# Shaping an antibody against a HIRAN domain

An arginine sits among acidic side chains on the strands of our target, a HIRAN domain-containing protein from Anthozoa. The binder facing it is an antibody Fv. All structures and binding outcomes here are computed, not measured.

Target sequence: MFEMYIEATVRGYHAYLDDASVRIGEILACEMELDNSHDKYAVAIKNQDGNLVGHVPKELSRLFHKFLDDFGELEAECIGNRLNAGKGKGVEIPVDYRLVGNDVYLGKLKRKLSKKDFADDINMSKIQRIIES

Starting design: VH: DVQLQESGPSLVKPSQTLSLTCSVTGDSLTRYSISWIRKFPGNRLEYMGYVSHFGLTYYNPSLKSRISITRDTSKNQYYLDLNSVTTEDTATYYCANFGGAYWGQGTLVTVSA VL: DIVLTQSPATLSVTPGNSVSLSCRASQSVGRNLHWYQQKSHESPRLLIKYAETSVSGIPSRFRGRGRGTRFRLSINSVETEDFGMYFCQQRYDSPRTFGGGTKLEIK

Predicted starting complex, target first:
């Protein structure tokens, strides 16, 4: 088993109750949103109570959706407070995405992301081996 | 606010197993990835490993078969076991969340005959 | 393992002056570098994540810069509460590694 991390954001909603909030250190679930009529590659982000707190940014979403569909595992750790960077993307939650899967697939995903126009804007770790416990 | 606290013995004899507990309190969250880090005399920090929310582990190769990191999600507790200790394992031991935003206060463990 | 070399080992400064701390990586880590402060008898405190992003609640006098193999932590107008150890940490490759630290002390 192998893993890698990608520093990015959750594109968030903020109309939820306080118990739907996200805390620094919280591990958020990443789930394919197969019934999304606006984006068939949407990946929903949910807190520990199952409440929707946002989505994977569309720049990453198609690759992450395909990774999940190919039996990859994906989670997000909240690393900061909600922010609006003033870049027209609304309120975002800074996160570390952790991808777990085979090294060939992670390598392909990493290469595809490295070729994107935004490659200098994303921060990816090296692919490393992990042990099932 | 989230709080982490290490607990366990402060003195361990050589060849024994060092066992520590990290307790996470101050919030109802039960899904964390927890790292263990130690600081040797002389201010050298070493990342020991972690356990993910999936229950997957990473161990620093320098610690190989001596280290085990486990969890009990029902108690929100995370455990470090380090086997066959020597005086070179004398250090302050910390647990931290994976992203590094929260650290325990640290616990000094001395390995001495 | 990726070796992080911090310099200087000790930096003596009069409060009110500005300083710059260096961290050099043995290979590129991109922006996967954190800065921690550790005062005596305290836990490490995350100051800067991913080379340049300040952590919420950290005074604006702390600023990180760098990419690749060369990184700097600047402290404008050092305050007495800033004295202590400063560590860089890379999280690009496993194991995560720390620099040897810079001790910031009163001149």
């Amino acid at each position: 088993m192998f893993e890698m991390y990608i520093e990015a954001t959750v594109r968030g909603y903020h109309a939820y109750l306080d118990d739907a909030s996200v805390r620094i250190g919280e591990i958020l679930a990443c789930e394919m949103e197969l019934d999304n009529s606006h984006d068939k590659y949407a990946v929903a982000i949910k807190n520990q109570d199952g409440n929707l707190v946002g989505h994977v940014p569309k720049e990453l979403s198609r690759l992450f959706h395909k990774f999940l569909d190919d039996f990859g595992e994906l989670e997000a750790e909240c690393i900061g407070n909600r922010l609006n960077a003033g870049k027209g993307k609304g309120v975002e939650i800074p996160v570390d995405y952790r991808l777990v899967g085979n090294d060939v697939y992670l390598g392909k995903l990493k290469r595809k992301l490295s070729k994107k126009d935004f490659a200098d804007d994303i921060n990816m770790s090296k692919i490393q081996r992990i042990i099932e416990s | 606010d989230v709080q982490l606290q290490e607990s366990g013995p402060s003195l361990v004899k050589p060849s024994q197993t060092l066992s520590l507990t990290c307790s996470v309190t101050g919030d109802s969250l039960t899904r964390y990835s927890i790292s263990w880090i130690r600081k040797f005399p002389g201010n050298r920090l070493e990342y020991m490993g972690y356990v993910s929310h999936f229950g997957l582990t990473y161990y620093n190769p320098s610690l190989k078969s001596r280290i085990s990191i486990t969890r009990d999600t029902s108690k929100n507790q995370y455990y470090l076991d380090l086997n066959s200790v020597t005086t070179e394992d004398t250090a302050t031991y910390y647990c931290a969340n994976f992203g590094g935003a929260y650290w325990g206060q640290g616990t000094l463990v001395t390995v001495s005959a | 393992d990726i070796v992080l070399t911090q310099s200087p080992a000790t930096l003596s400064v009069t409060p009110g002056n500005s300083v710059s701390l260096s961290c050099r990586a043995s290979q590129s880590v991109g922006r996967n570098l954190h800065w921690y402060q550790q005062k005596s008898h305290e836990s490490p405190r995350l100051l800067i994540k991913y080379a340049e992003t300040s952590v919420s609640g950290i005074p604006s006098r702390f600023r990180g810069r760098g990419r690749g193999t060369r990184f700097r932590l600047s402290i404008n107008s050092v305050e007495t509460e800033d004295f202590g150890m400063y560590f860089c940490q890379q999280r690009y490759d496993s194991p995560r590694t720390f620099g040897g630290g810079t001790k910031l002390e009163i001149k």

Numbering runs sequentially along each chain. Binder residues carry VH or VL, and unprefixed residues belong to the target, so that arginine is R98. Each step makes substitutions in the working design, the best so far, and is compared with it.

## The acidic strands and the K126 loop

We begin in CDR-H2, where VH F54 lies against E73, E75 and V100. Does VH F54K improve binding? Yes, predicted binding improves, and this becomes the working design. The lysine forms a salt bridge with E73, and neighbouring VH H53 gains a hydrogen bond to E75. A positive charge probably suits these glutamates better than a nonpolar ring.

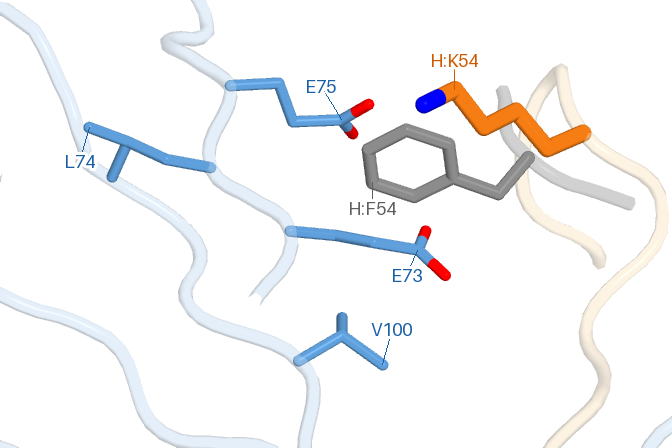
VH F54K near E73, E75 and V100, with the old side chain gray, the new one orange and target residues blue. In every panel, a dashed line is a polar contact in that particular model; some don't hold up in repeat predictions, and the text doesn't count them.

VL Y50 touches E7 and I79 and hydrogen-bonds to D96. VL Y92 rests on S125 and K126, its backbone bonding to K126 and Q128. Does VL Y50G + VL Y92I improve or worsen binding? It greatly worsens predicted binding, so both tyrosines stay. The complex cannot be modelled reliably enough to read new contacts. Losing two broad rings may remove too much contact surface, but we cannot divide the blame.

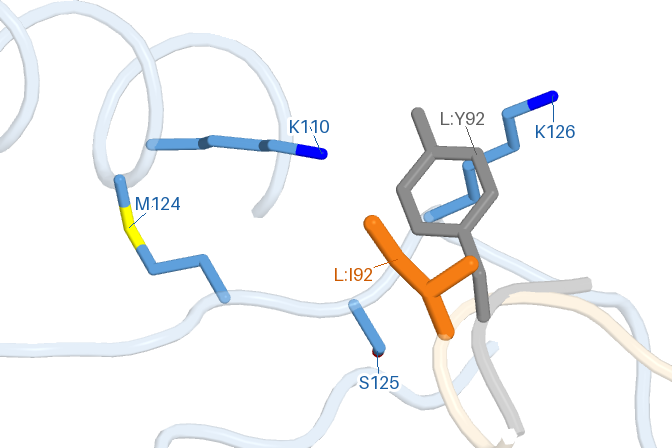
VL Y92I beside M124, S125 and K126.

VH Y50 hydrogen-bonds to E3 and Y5. Does VH Y50F bring about stronger binding? No, computed binding weakens sharply, and the substitution is dropped. Phenylalanine only grazes E3, Y5 and R98, and VL N32 loses its bonds to N123 and M124. Since only a hydroxyl is removed, the polar link to E3 and Y5 seems important.

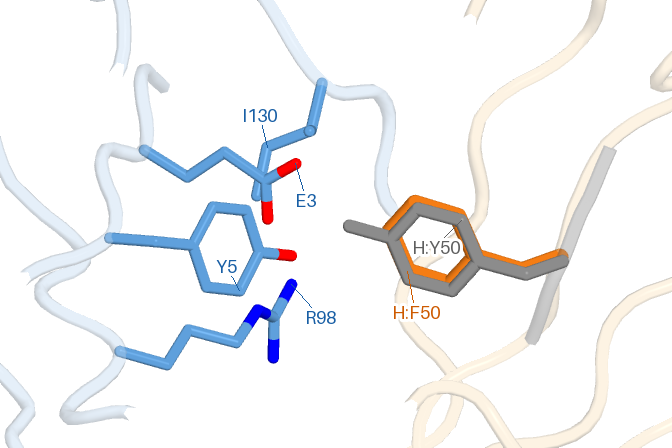
VH Y50F among E3, Y5, R98 and I130.

VH T30 bonds to Q48 through its backbone, and VL Y92 still lies along S125 and K126. Does VH T30I + VL Y92I give the target a stronger partner? No, a much weaker one is predicted, and neither is kept. The backbone bonds to Q48 and K126 survive, but VL I92 loses the tyrosine's packing and its bond to Q128, and VL N32 again lets go. The short, branched isoleucine may cover this loop poorly, though VH T30I could contribute.

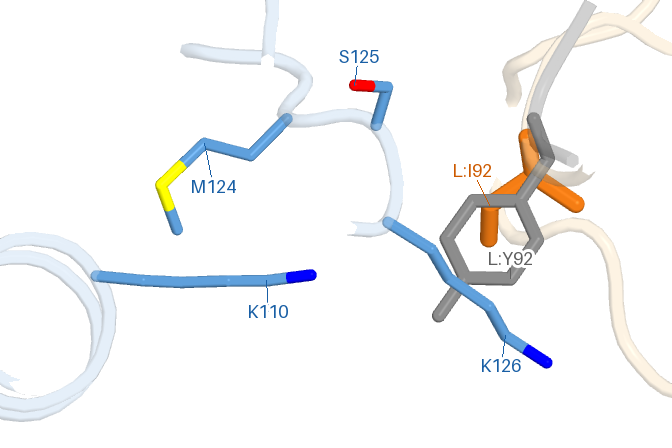
VL Y92I with K110, M124, S125 and K126.

## The target's tail and the edge near I24

VH T57 bonds to the backbone of I131 through both its backbone and its side chain, and touches S133. VL S94 hydrogen-bonds to Q128. Should we worry about VH T57W + VL S94V? No, predicted binding is about unchanged, and the working design stands. The tryptophan keeps the backbone pairing and leans on I131 and S133, while the valine touches Q128 and bonds to it through its backbone. Packing may make up for the lost hydroxyls.

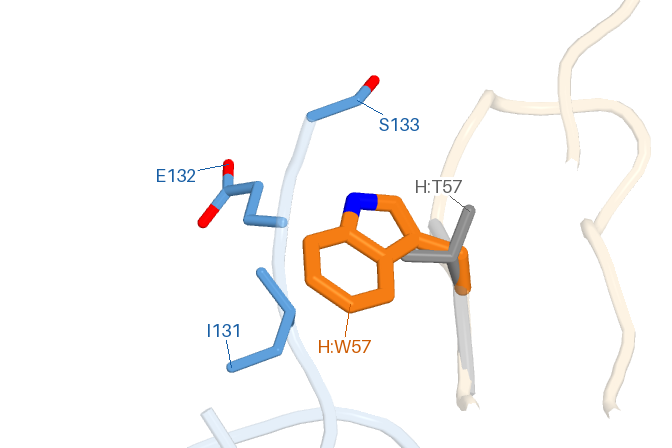
VH T57W alongside I131, E132 and S133.

VH Y50 bonds to E3 and Y5, while VH H53 touches I27 and bonds to E75. Does VH Y50A + VH H53P improve binding? No, predicted binding declines steeply, and the pair is discarded. Alanine makes no lasting contact, proline keeps only I27, and CDR-H1 rearranges its contacts. Given the VH Y50F result, losing the bonds to E3 and Y5 could be explanation enough, although proline may also strain the loop.

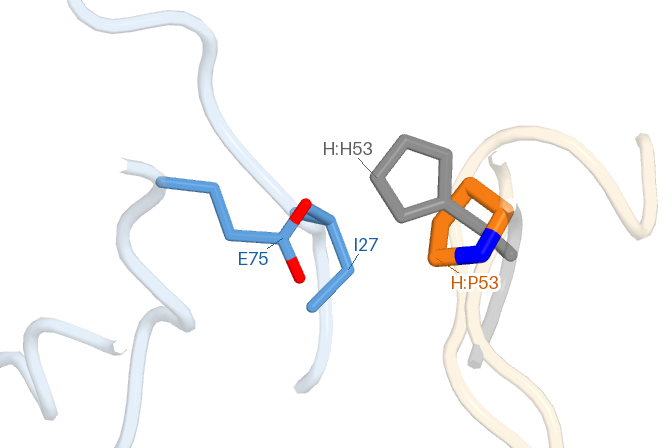
VH H53P near I27 and E75.

VH Y102 sits against I24 and bonds to its backbone, and VL Y92 covers S125 and K126. Does VH Y102M + VL Y92L improve or worsen binding? It worsens it in the prediction, so both tyrosines remain. Methionine has no stable hold on the target. Leucine preserves the packing and the K126 backbone bond, but not the bond to Q128. Either change could be responsible, though every pair replacing VL Y92 has lost ground.

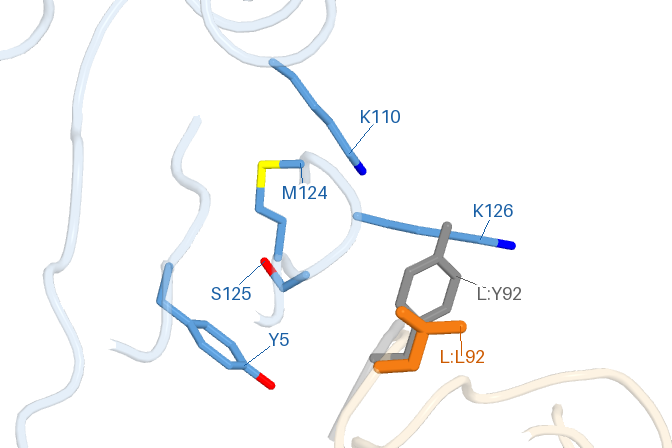
VL Y92L near Y5, M124, S125 and K126.

In CDR-H3, VH G99 makes a backbone hydrogen bond to E77. Does VH G99L bring about stronger binding? No, modelled binding roughly matches the working design, which keeps its glycine. Leucine retains the bond and reaches I79, but VH N97 loses its own bond to E77. There appears to be room for a side chain, with gains and losses cancelling.

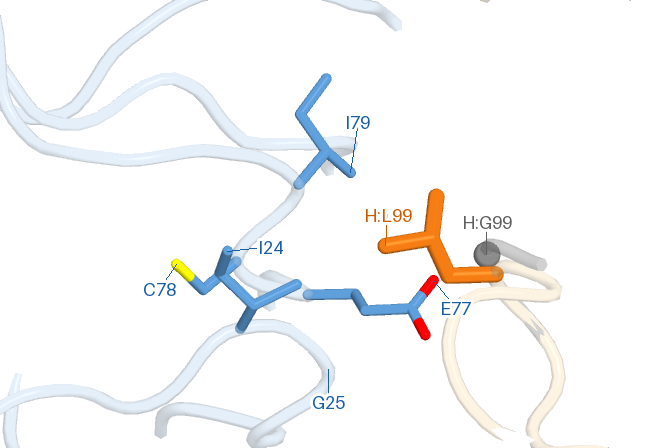
VH G99L with I24, E77 and I79.

## Around R98 and V100

VH S33 hydrogen-bonds to R98, and VH L56 touches M1, V100, I130 and E132. Does VH S33T + VH L56W give the target a stronger partner? Yes, a stronger one is predicted, and both are carried forward. Threonine keeps the bond and adds packing against R98. Tryptophan keeps leucine's contacts, extends to I131 and hydrogen-bonds to E73. Its large ring and NH plausibly suit a nonpolar patch edged with glutamates, but the gain belongs to the pair.

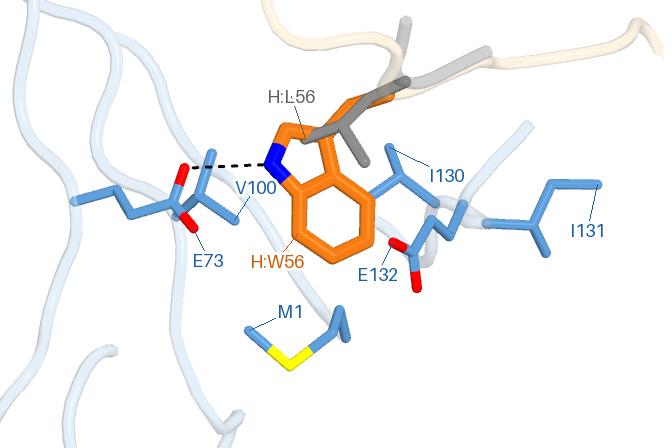
VH L56W among M1, E73, V100, I130, I131 and E132.

VH W56 now spans that patch, while VL N32 only brushes N123 and M124 in this model. Should we worry about VH W56L + VL N32F? Yes, binding is predicted to worsen, and the working design is retained. Phenylalanine gains contact with Y5, N123, M124 and S125, but leucine holds only I130. This fits a useful role for tryptophan, although the phenylalanine could carry a cost of its own.

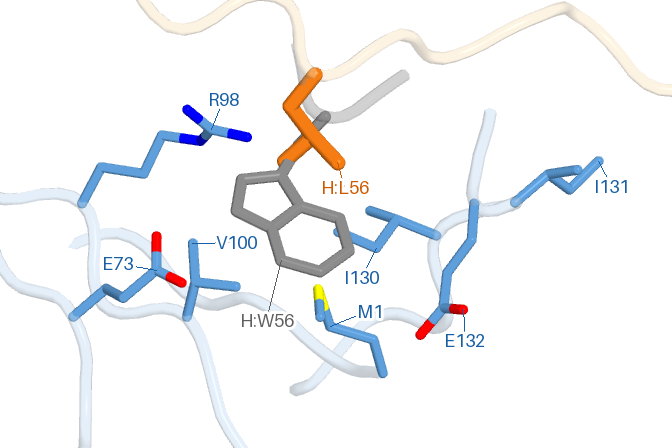
VH W56L near M1, E73, V100 and I130.

We return to VH Y102, still touching I24 and bonded to its backbone. Does VH Y102I improve binding? No, predicted binding is on a par, and tyrosine stays. Isoleucine loses the bond and hardly reaches I24, so this contact seems dispensable. That shifts suspicion for the earlier VH Y102M + VL Y92L loss toward the VL change, without proving it.

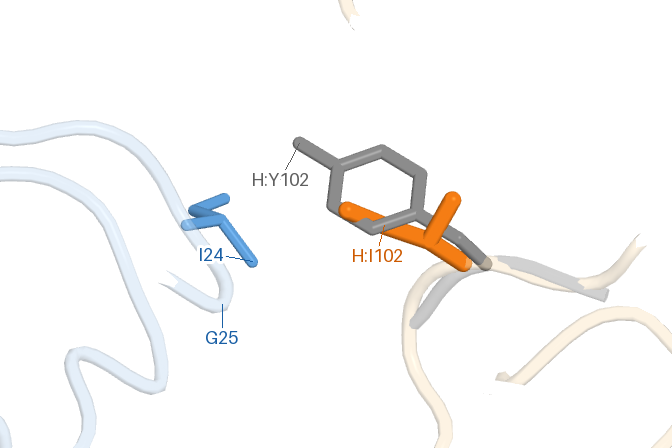
VH Y102I beside I24 and G25.

VH F98 rests against Y5 and R98. Does VH F98Y improve or worsen binding? Neither; the prediction looks neutral, and the substitution is not adopted. Tyrosine bonds to E3 and stays against R98, but no longer packs with Y5. The new bond may merely repay the cost of taking polar groups out of water.

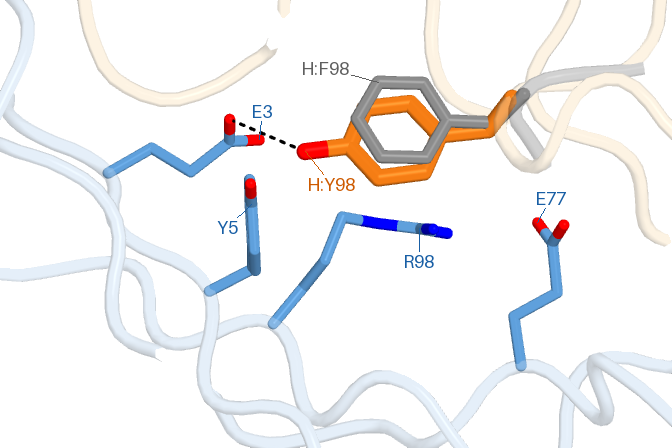
VH F98Y among E3, Y5, E77 and R98.

## E3, Y5 and the rim of the site

VH Y32 makes only glancing contact with G25 and I27, while VH Y50 bonds to E3 and Y5. Does VH Y32V + VH Y50H bring about stronger binding? Yes, stronger binding is predicted, and both join the working design. Histidine preserves the bonds that phenylalanine and alanine could not make. Valine stays marginal, while CDR-H1 trades contacts around R23, G25 and Q48. The retained bonds probably explain why histidine is tolerated, but the contacts do not clearly explain the gain.

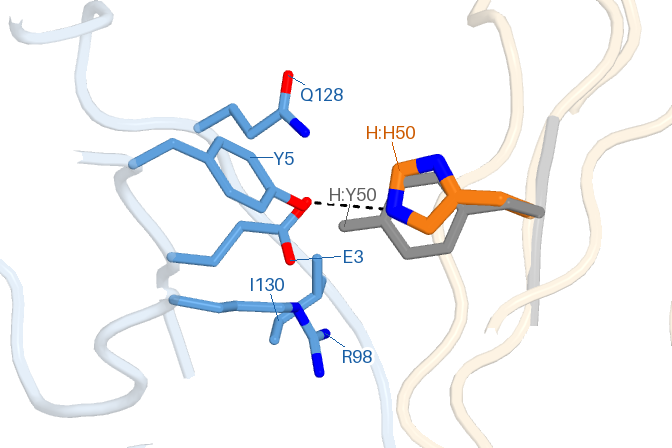
VH Y50H with E3, Y5, R98 and I130.

VH G55 pairs with the backbone of S133, and VL S56 hydrogen-bonds to N81. Does VH G55R + VL S56R give the target a stronger partner? No, an equivalent one is predicted, so neither is kept. VH R55 keeps the pairing and forms salt bridges with E73 and E132, while VL R56 touches N81 without the bond. Salt bridges at the rim may be worth little, or the two changes may offset each other.

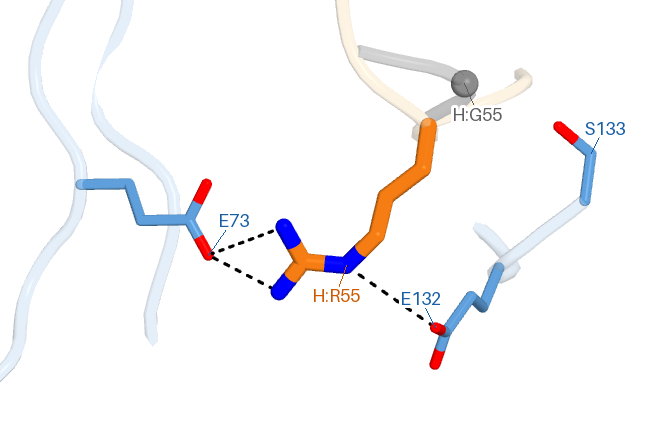
VH G55R near E73, E132 and S133.

VH H50 bonds to E3 and Y5, and VH F98 lies against Y5. Should we worry about VH H50R + VH F98N? No, it seems to leave predicted binding alone, and the working design stands. Arginine forms a salt bridge with E3 but comes close to the positive R98. Asparagine still touches Y5 and bonds to E77. Keeping a polar partner for E3 may preserve binding, with repulsion from R98 limiting any benefit.

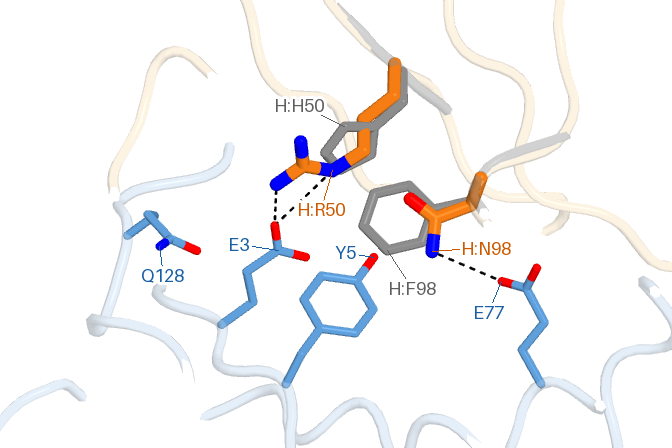
VH H50R + VH F98N with E3, Y5, E77 and Q128.

In CDR-H1, VH S28 bonds to Q48 through its backbone. Does VH S28G improve binding? No, computed binding is about level, and serine stays. Glycine makes the same bond, though VH L29 slips off G25. The side chain probably matters little because the backbone supplies the contact.

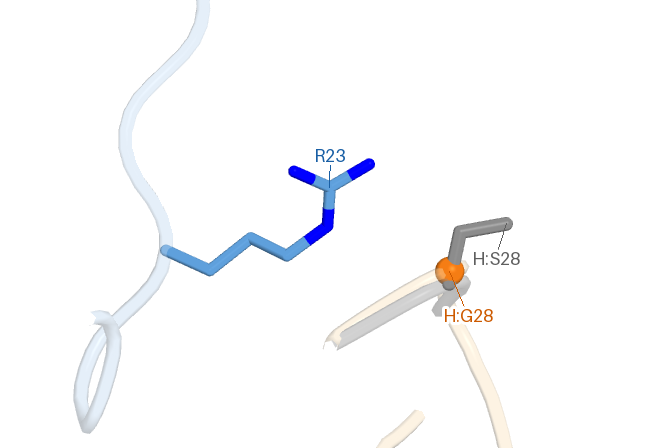
VH S28G near R23.

VH H53 now only skims I27 and no longer bonds to E75. Does VH H53V improve or worsen binding? Neither; it is predicted to be neutral and is left out. Valine settles against I27, while VH W56 loses its packing with E73. A small nonpolar gain may be balanced by that loss.

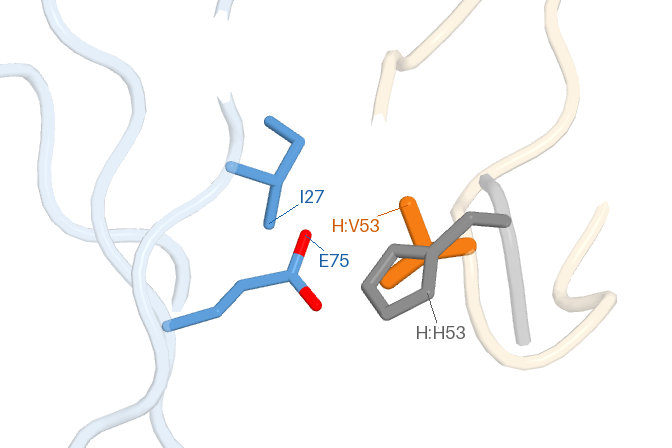
VH H53V beside I27 and E75.

## The whole interface

The best design overall carries VH Y32V + VH S33T + VH Y50H + VH F54K + VH L56W, with VL unchanged. It is predicted to bind far better than the start, and its interface is modelled with confidence.

Final design: VH: DVQLQESGPSLVKPSQTLSLTCSVTGDSLTRVTISWIRKFPGNRLEYMGHVSHKGWTYYNPSLKSRISITRDTSKNQYYLDLNSVTTEDTATYYCANFGGAYWGQGTLVTVSA VL: DIVLTQSPATLSVTPGNSVSLSCRASQSVGRNLHWYQQKSHESPRLLIKYAETSVSGIPSRFRGRGRGTRFRLSINSVETEDFGMYFCQQRYDSPRTFGGGTKLEIK

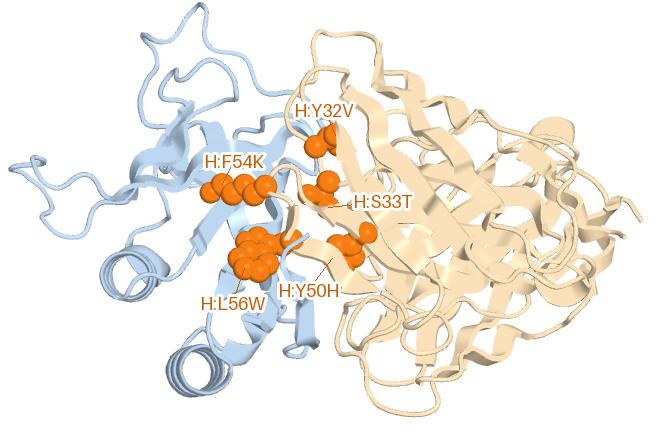
The final complex, with the target pale blue, the binder pale orange and side chains that differ from the start as orange spheres.

The predictions favor a hydrogen-bonding side chain at VH 50, facing E3 and Y5, with histidine in the best design. They favor tryptophan at VH 56 across M1, V100 and I130, introduced together with threonine at VH 33. Lysine is preferred to phenylalanine at VH 54, near E73 and E75, although its salt bridge is not evident in the final model. They also support keeping VL Y50 against E7, I79 and D96, and VL Y92 along S125 and K126, though these were changed only in pairs.

Backbone bonds to Q48, E77 and I131 persist through side-chain changes, and VH 28, VH 53, VH 99 and VH 102 each accept a substitution with little predicted effect. Above all, the predictions advise against a nonpolar residue at VH 50, against aliphatic replacements for VL Y92, and against counting on an extra salt bridge or hydrogen bond to strengthen binding by itself.